# Redesigning a nanobody against a zeta toxin family protein

The target is a bacterial zeta toxin family protein, and the binder is a nanobody of 120 residues. Every structure and every verdict on binding here is computed from a modelled interface, and none is measured.

Target sequence: MRTHHKKLIEIVAGPNGSGKTTFARIYFKFRNGASRFINADTIAAGLSGGNEAQAAFHAGRVMLKAIEDALKNDESFAFESTLSGKTWWPILNRAIKQGYSIKIYFVYLNKPTLNLQRIRQRVKEGGHSIPKATVLRRYPRTFENFWRAYRPLCTDWFIFDNSGKKPQQVQSFLAFECLSEEDKIAFEKSFLKSKK

Starting nanobody, the first reference: QVQLQESGGGLVQAGGSLRLSCAASGSISSINSMDWDRQAPGKQRELVATIWSDGTTKYADSVKGRFTISRDNAKNTVYLQMNSLKPEDTAVYYCNAFLILDDFNFDIYWGQGTQVTVSS

Residues are numbered sequentially along each chain.

The site poses a mixed chemical problem. A target helix presents the F57 ring and, close by, the positive charge of R61. L64 adds a greasy patch, while R138 brings more positive charge. Around these lie polar loops, including S84 to T87, whose backbone can hydrogen bond. A binder therefore has to bury apolar surface, answer positive charge and satisfy polar groups, all within one small footprint. The starting nanobody does much of this with CDR3, helped by W52 and T50 in CDR2 and by D35 in CDR1. Each mutant below is compared with the reference of the moment.

## 1. L101R

L101 sits in CDR3, where it packs against target R138 and hydrogen bonds to it through its own backbone. Assuming the binder acquires L101R, the complex with the target is predicted to be far less stable. The reference stays as it is. The modelled pose is too uncertain to read new contacts. A likely reason is charge: R101 brings a second positive group up to R138.

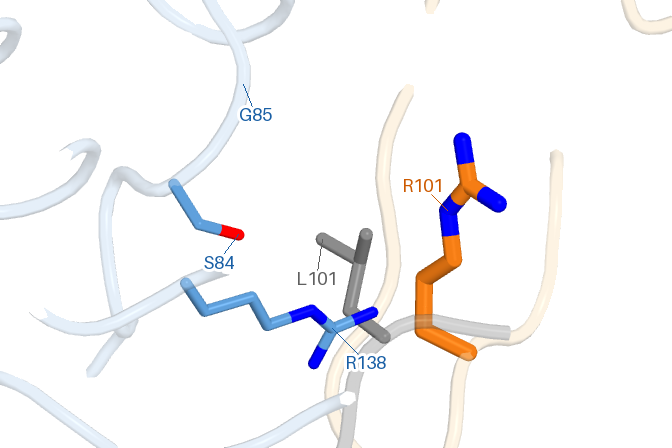
Close-up of L101R with target residues S84, G85 and R138; the old side chain is gray, the new one orange and the target blue. Throughout, dashed lines are the polar contacts of just the one model drawn; the text counts only contacts that most of the models share.

## 2. F104V/D107S

Both residues are in CDR3. F104 packs on target D41, while D107 packs on G85 and T87 and hydrogen bonds to T87, including its backbone. In silico, F104V/D107S should lower affinity for the target by a wide margin, so the reference is kept. No contacts can be assigned with confidence. S107 is shorter and uncharged, which may cost the loop its partner, but the pair doesn't show which substitution matters more.

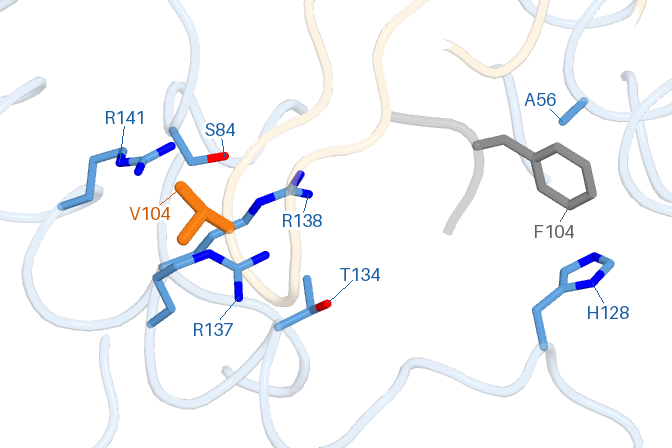
Close-up of F104V, laid onto the earlier design's pose, near target residues D-loop neighbours H128, T134 and R138.

## 3. T50R/F104Y

T50, in CDR2, packs on target F57, and F104 again faces D41. If T50R/F104Y is engineered into this binder, the model expects the target to find it a looser partner. The reference is unchanged. The new side chains can't be placed reliably. R50 puts a long, charged chain where a small one met an aromatic ring, a plausible source of trouble, though F104Y may contribute.

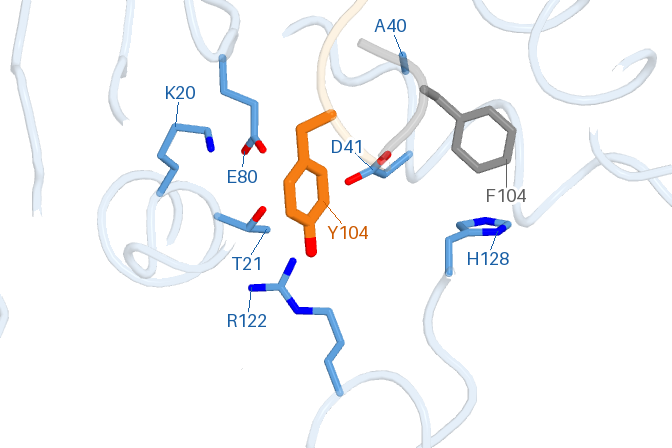
Close-up of F104Y, laid onto the earlier design's pose, with target residues D41, E80 and R122.

## 4. F98Y

F98, in CDR3, packs on target F57 and R61. This mutant adds only a hydroxyl group to its ring. F98Y probably impairs binding, and the predicted loss is large, so F98 remains in the reference. The model offers no dependable view of Y98. Since this substitution stands alone, the loss belongs to it; perhaps the added polar group is poorly accommodated beside F57.

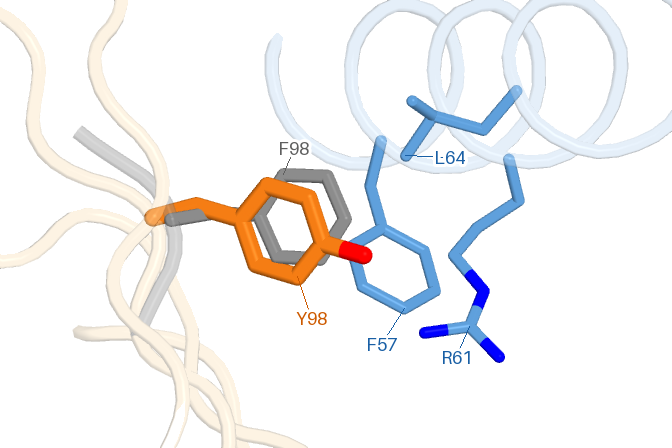
Close-up of F98Y, laid onto the earlier design's pose, with target residues F57, R61 and L64.

## 5. F98K/I100E

The same F98 is replaced here together with I100, a CDR3 neighbour that has no steady contact with the target. The F98K/I100E change seems to hurt predicted binding, and the reference carries on. Its contacts remain unresolved. K98 loses the aromatic ring and brings positive charge towards R61, which may explain part of the loss. The share due to I100E is unknown.

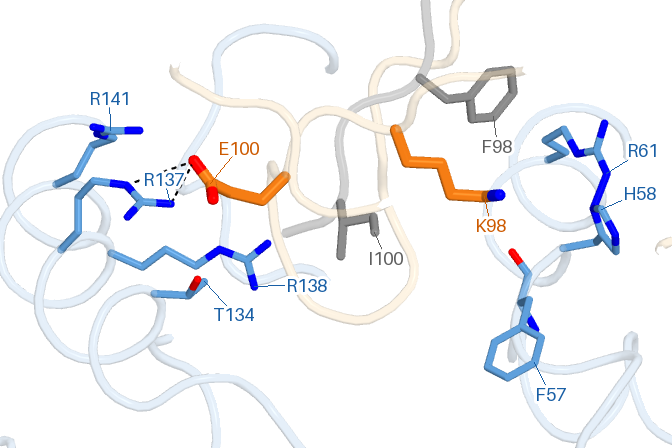
Close-up of F98K and I100E with target residues F57, R61 and R138.

## 6. I100F/F104L

I100 still has no steady partner on the target, and F104 packs on D41. This mutant enlarges the first side chain and trims the second, keeping both apolar. The model says I100F/F104L weakens the interface with the target, and the reference holds. There is no trustworthy pose to compare, and the old contacts don't explain the result.

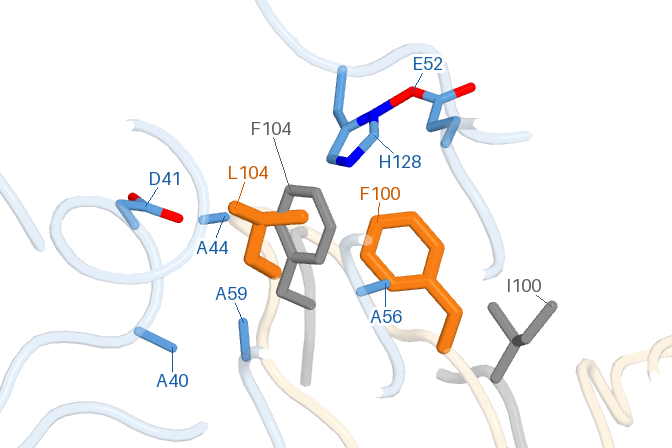
Close-up of I100F and F104L with target residues D41, A56 and H128.

## 7. W52H/D107I

W52, in CDR2, packs on target Q54 and F57. D107 holds the G85 and T87 loop by packing and hydrogen bonds. Assuming the binder acquires W52H/D107I, the complex with the target is predicted to be less stable, and the reference is retained. The new arrangement is left unsettled. I107 has no side-chain group to hydrogen bond with T87, and H52 offers a smaller ring, so either could be costly.

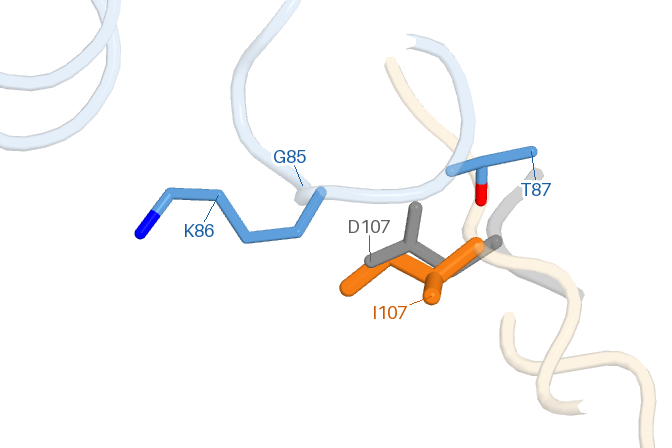
Close-up of D107I, laid onto the earlier design's pose, with target residues G85, K86 and T87.

## 8. N32D/D107Y

N32, in CDR1, only brushes target A53, whereas D107 makes the contacts with G85 and T87 described above. In silico, N32D/D107Y should lower affinity for the target substantially. The reference stays put. The model can't settle where the new side chains go. Y107 replaces a compact acid with a bulky neutral ring, which may suit this polar loop poorly, but N32D is not separated from it.

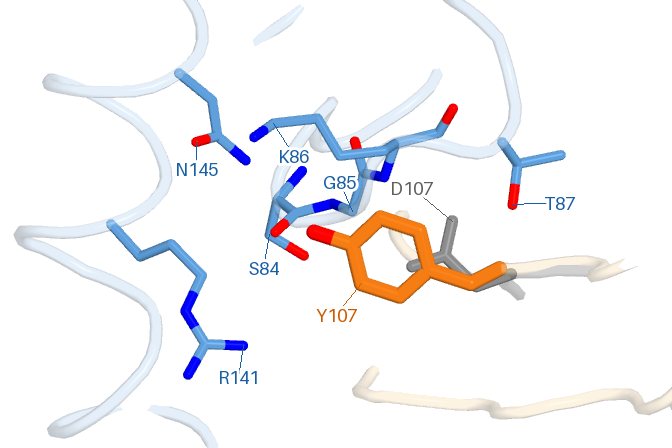
Close-up of D107Y, laid onto the earlier design's pose, with target residues G85, K86 and T87.

## 9. S33R/F104G

S33, in CDR1, lightly touches target F57, and F104 packs on D41. If S33R/F104G is engineered into this binder, the target is predicted to find it a much looser partner. Neither substitution is carried forward. Contacts can't be read from so uncertain a pose. G104 has no side chain to pack with, and R33 adds bulk and charge near F57; both are possible causes.

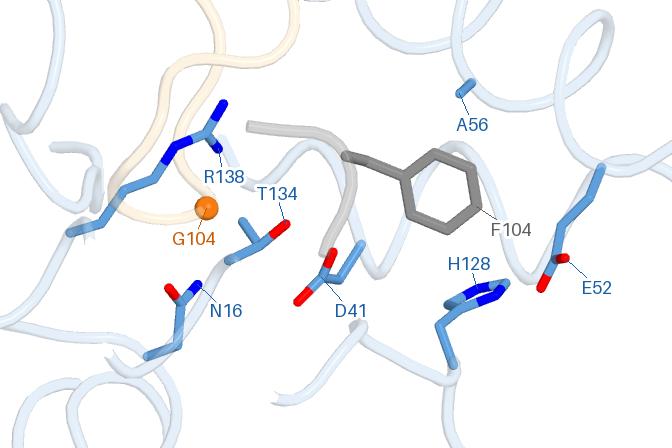
Close-up of F104G, laid onto the earlier design's pose, with target residues D41, H128 and R138.

## 10. D103P/F106P

In CDR3, D103 forms a salt bridge with target R122, and F106 packs on G60 and L64. D103P/F106P probably impairs binding, with a large predicted drop, and the reference is untouched. No firm contacts emerge. The mutant gives up a charge and an aromatic ring together, and two prolines also restrict the loop's backbone, so the cause can't be narrowed further.

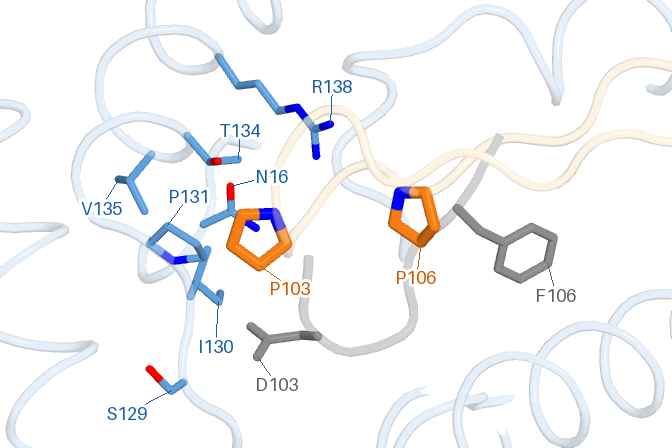
Close-up of D103P and F106P, laid onto the earlier design's pose, with target residues N16, I130 and R138.

## 11. T56I/N96R

T56, in CDR2, grazes target Q54, and N96, in CDR3, grazes R61. The T56I/N96R change seems to hurt predicted binding badly, so the reference remains. The interface can't be modelled with assurance. R96 would set positive charge near R61, a likely source of repulsion, although T56I could also play a part.

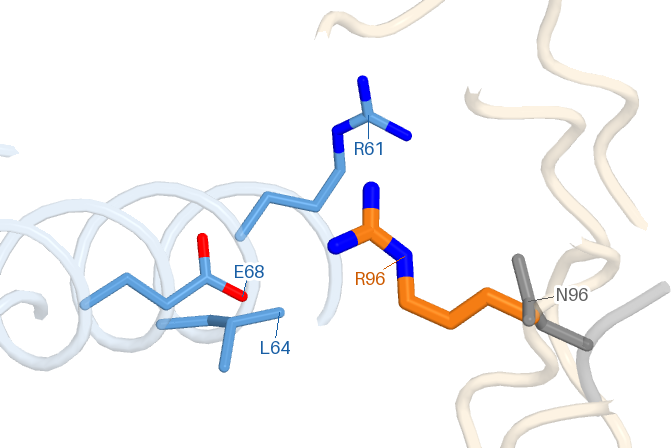
Close-up of N96R with target residues R61, L64 and E68.

## 12. F104H/D107E

The F104 ring packs on target D41, and D107 serves the G85 and T87 loop. The model says F104H/D107E strengthens the interface with the target, and this mutant becomes the reference. H104 now packs on T21 and E80 and hydrogen bonds to D41. E107 packs on G85 and hydrogen bonds to T87 and to the backbone of G85, K86 and T87. A polar ring near acidic residues, and a longer acid at the loop, plausibly fit better; their separate shares are unknown.

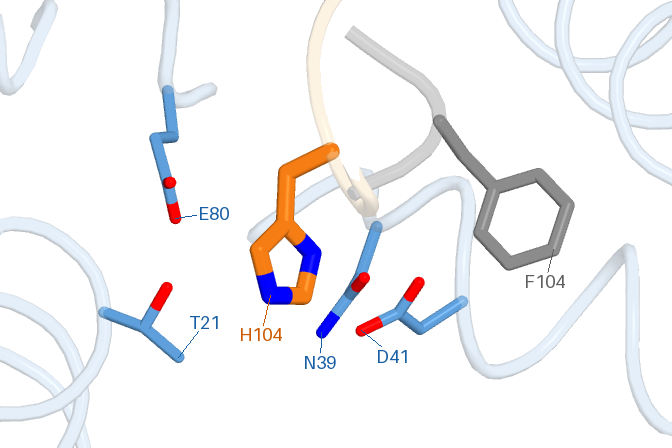
Close-up of F104H, with the old binder laid onto the new pose, and target residues T21, D41 and E80.

## 13. L99K/F106Q

In the new reference, F106 packs on target G60, M63, L64 and W88. L99, also in CDR3, has no steady contact. Assuming the binder acquires L99K/F106Q, the complex with the target is predicted to be far less stable, and the reference stands. The mutant's own contacts are undetermined. Q106 places a polar amide among largely apolar neighbours, which probably matters, though L99K is not ruled out.

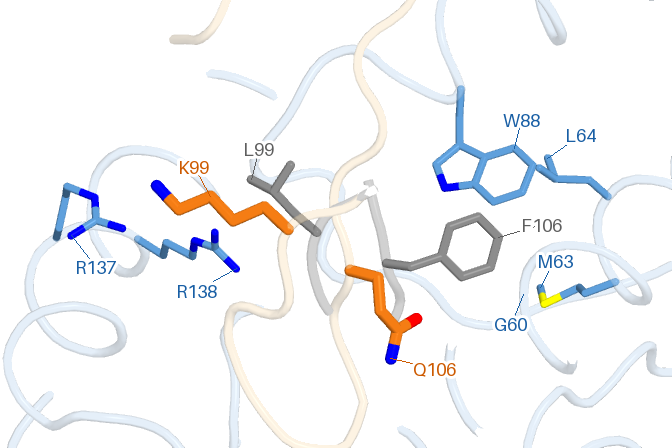
Close-up of L99K and F106Q, laid onto the earlier design's pose, with target residues M63, L64 and W88.

## 14. D35N

D35, in CDR1, packs on target F57 and forms a salt bridge with R61. This substitution keeps the size and removes the charge. In silico, D35N should raise affinity for the target, and it joins the reference. N35 still packs on F57 but no longer has the salt bridge. The contacts alone don't explain why losing it helps.

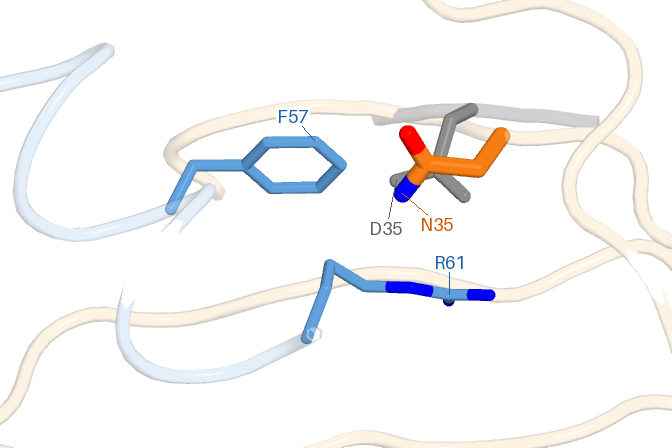
Close-up of D35N with target residues F57 and R61.

## 15. H104G/E107D

This mutant alters both CDR3 positions changed earlier. H104 packs on and hydrogen bonds to target D41, while E107 binds the G85 to T87 loop. If H104G/E107D is engineered into this binder, the target is predicted to find it a looser partner, so H104 and E107 stay. G104 keeps only a backbone hydrogen bond to D41, and D107 merely skims S84, G85 and T87. Hydrogen bonds from L101, D102 and D103 to the target vanish too. The shorter acid may not reach the loop as well, but the two effects are entangled.

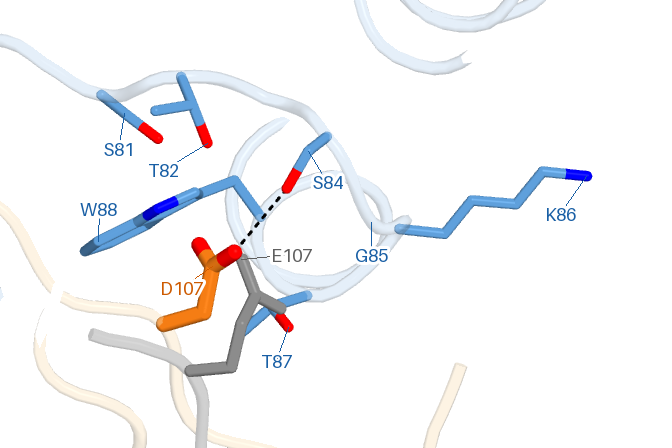
Close-up of E107D with target residues G85, K86 and T87.

## 16. D102K/H104F

D102, in CDR3, hydrogen bonds to target N16 and packs on I130. H104 holds D41. D102K/H104F probably impairs binding, by a large predicted margin, and the reference persists. The pose is too doubtful for contacts to be named. K102 reverses the charge and F104 can't hydrogen bond through its side chain, so both may contribute.

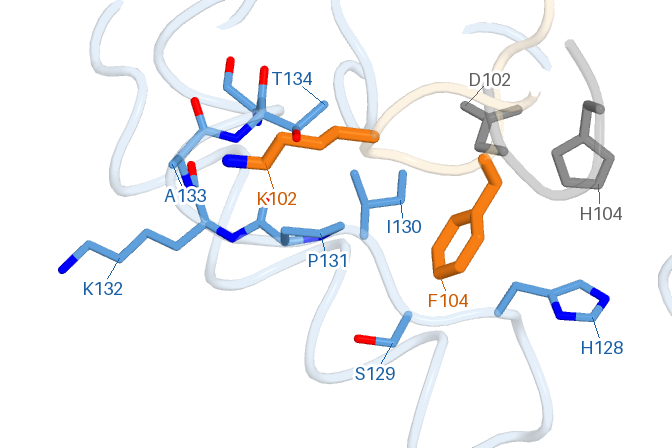
Close-up of D102K and H104F, laid onto the earlier design's pose, with target residues H128, I130 and K132.

## 17. T50S/N105Y

T50 packs on target F57, and N105, in CDR3, packs on T82 and hydrogen bonds to its backbone. The T50S/N105Y change seems to help predicted binding, and both substitutions enter the reference. Y105 packs on K20, E80, S81 and T82 and hydrogen bonds to E80, while S50 just grazes F57. K58 gains a hydrogen bond to Q54; D103 loses one to the backbone of H128, and H104 no longer packs on D41. The larger aromatic surface of Y105 is a likely reason, though T50S is not tested alone.

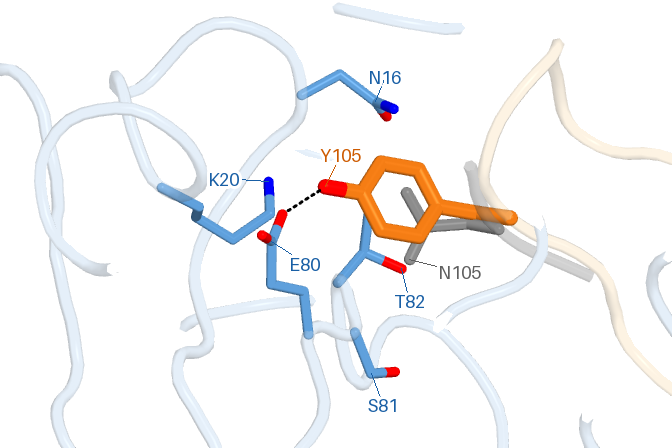
Close-up of N105Y with target residues K20, E80, S81 and T82.

## The resulting design

The overall best carries D35N, T50S, F104H, N105Y and D107E, and is predicted to bind far better than the starting nanobody.

Final nanobody: QVQLQESGGGLVQAGGSLRLSCAASGSISSINSMNWDRQAPGKQRELVASIWSDGTTKYADSVKGRFTISRDNAKNTVYLQMNSLKPEDTAVYYCNAFLILDDHYFEIYWGQGTQVTVSS

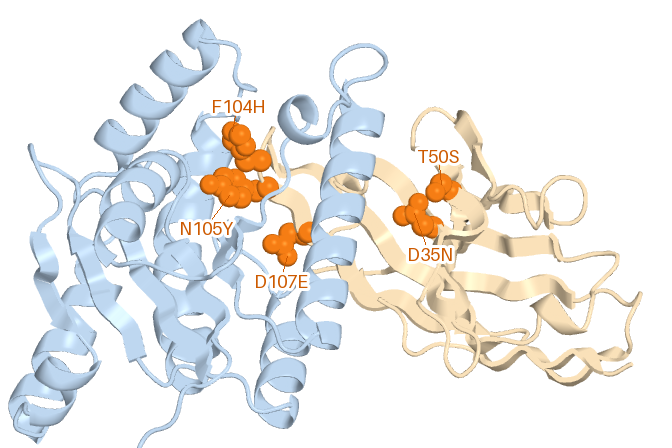
The whole final complex, with the target in pale blue, the binder in pale orange and the side chains that differ from the start as orange spheres.

## What this target wants from a binder

The predictions favor an aromatic, apolar core. F98 should stay phenylalanine: tyrosine alone is strongly disfavored, and lysine fares poorly in a pair. F106 fills the pocket around L64 and W88, and both mutants that replace it do badly, always with a partner substitution. W52 packs on A53, Q54 and F57 and is best kept, with the same caveat.

Around that core, polarity has to match. Position 107 wants an acid, preferably glutamate, to hydrogen bond with the G85 to T87 loop; serine, isoleucine and tyrosine all appear in weaker mutants. Histidine is the favored choice at 104, and tyrosine at 105 gives broad contact near E80, but each arrives with a second substitution. D102 is worth keeping for N16. At 35, asparagine is predicted to beat aspartate, even without the salt bridge to R61, while D37 still provides one.

Above all, avoid adding positive charge near R61 and R138. L101R shows this most cleanly, and the mutants with F98K or N96R are consistent with it. Proline at 103 and 106 together is also best avoided.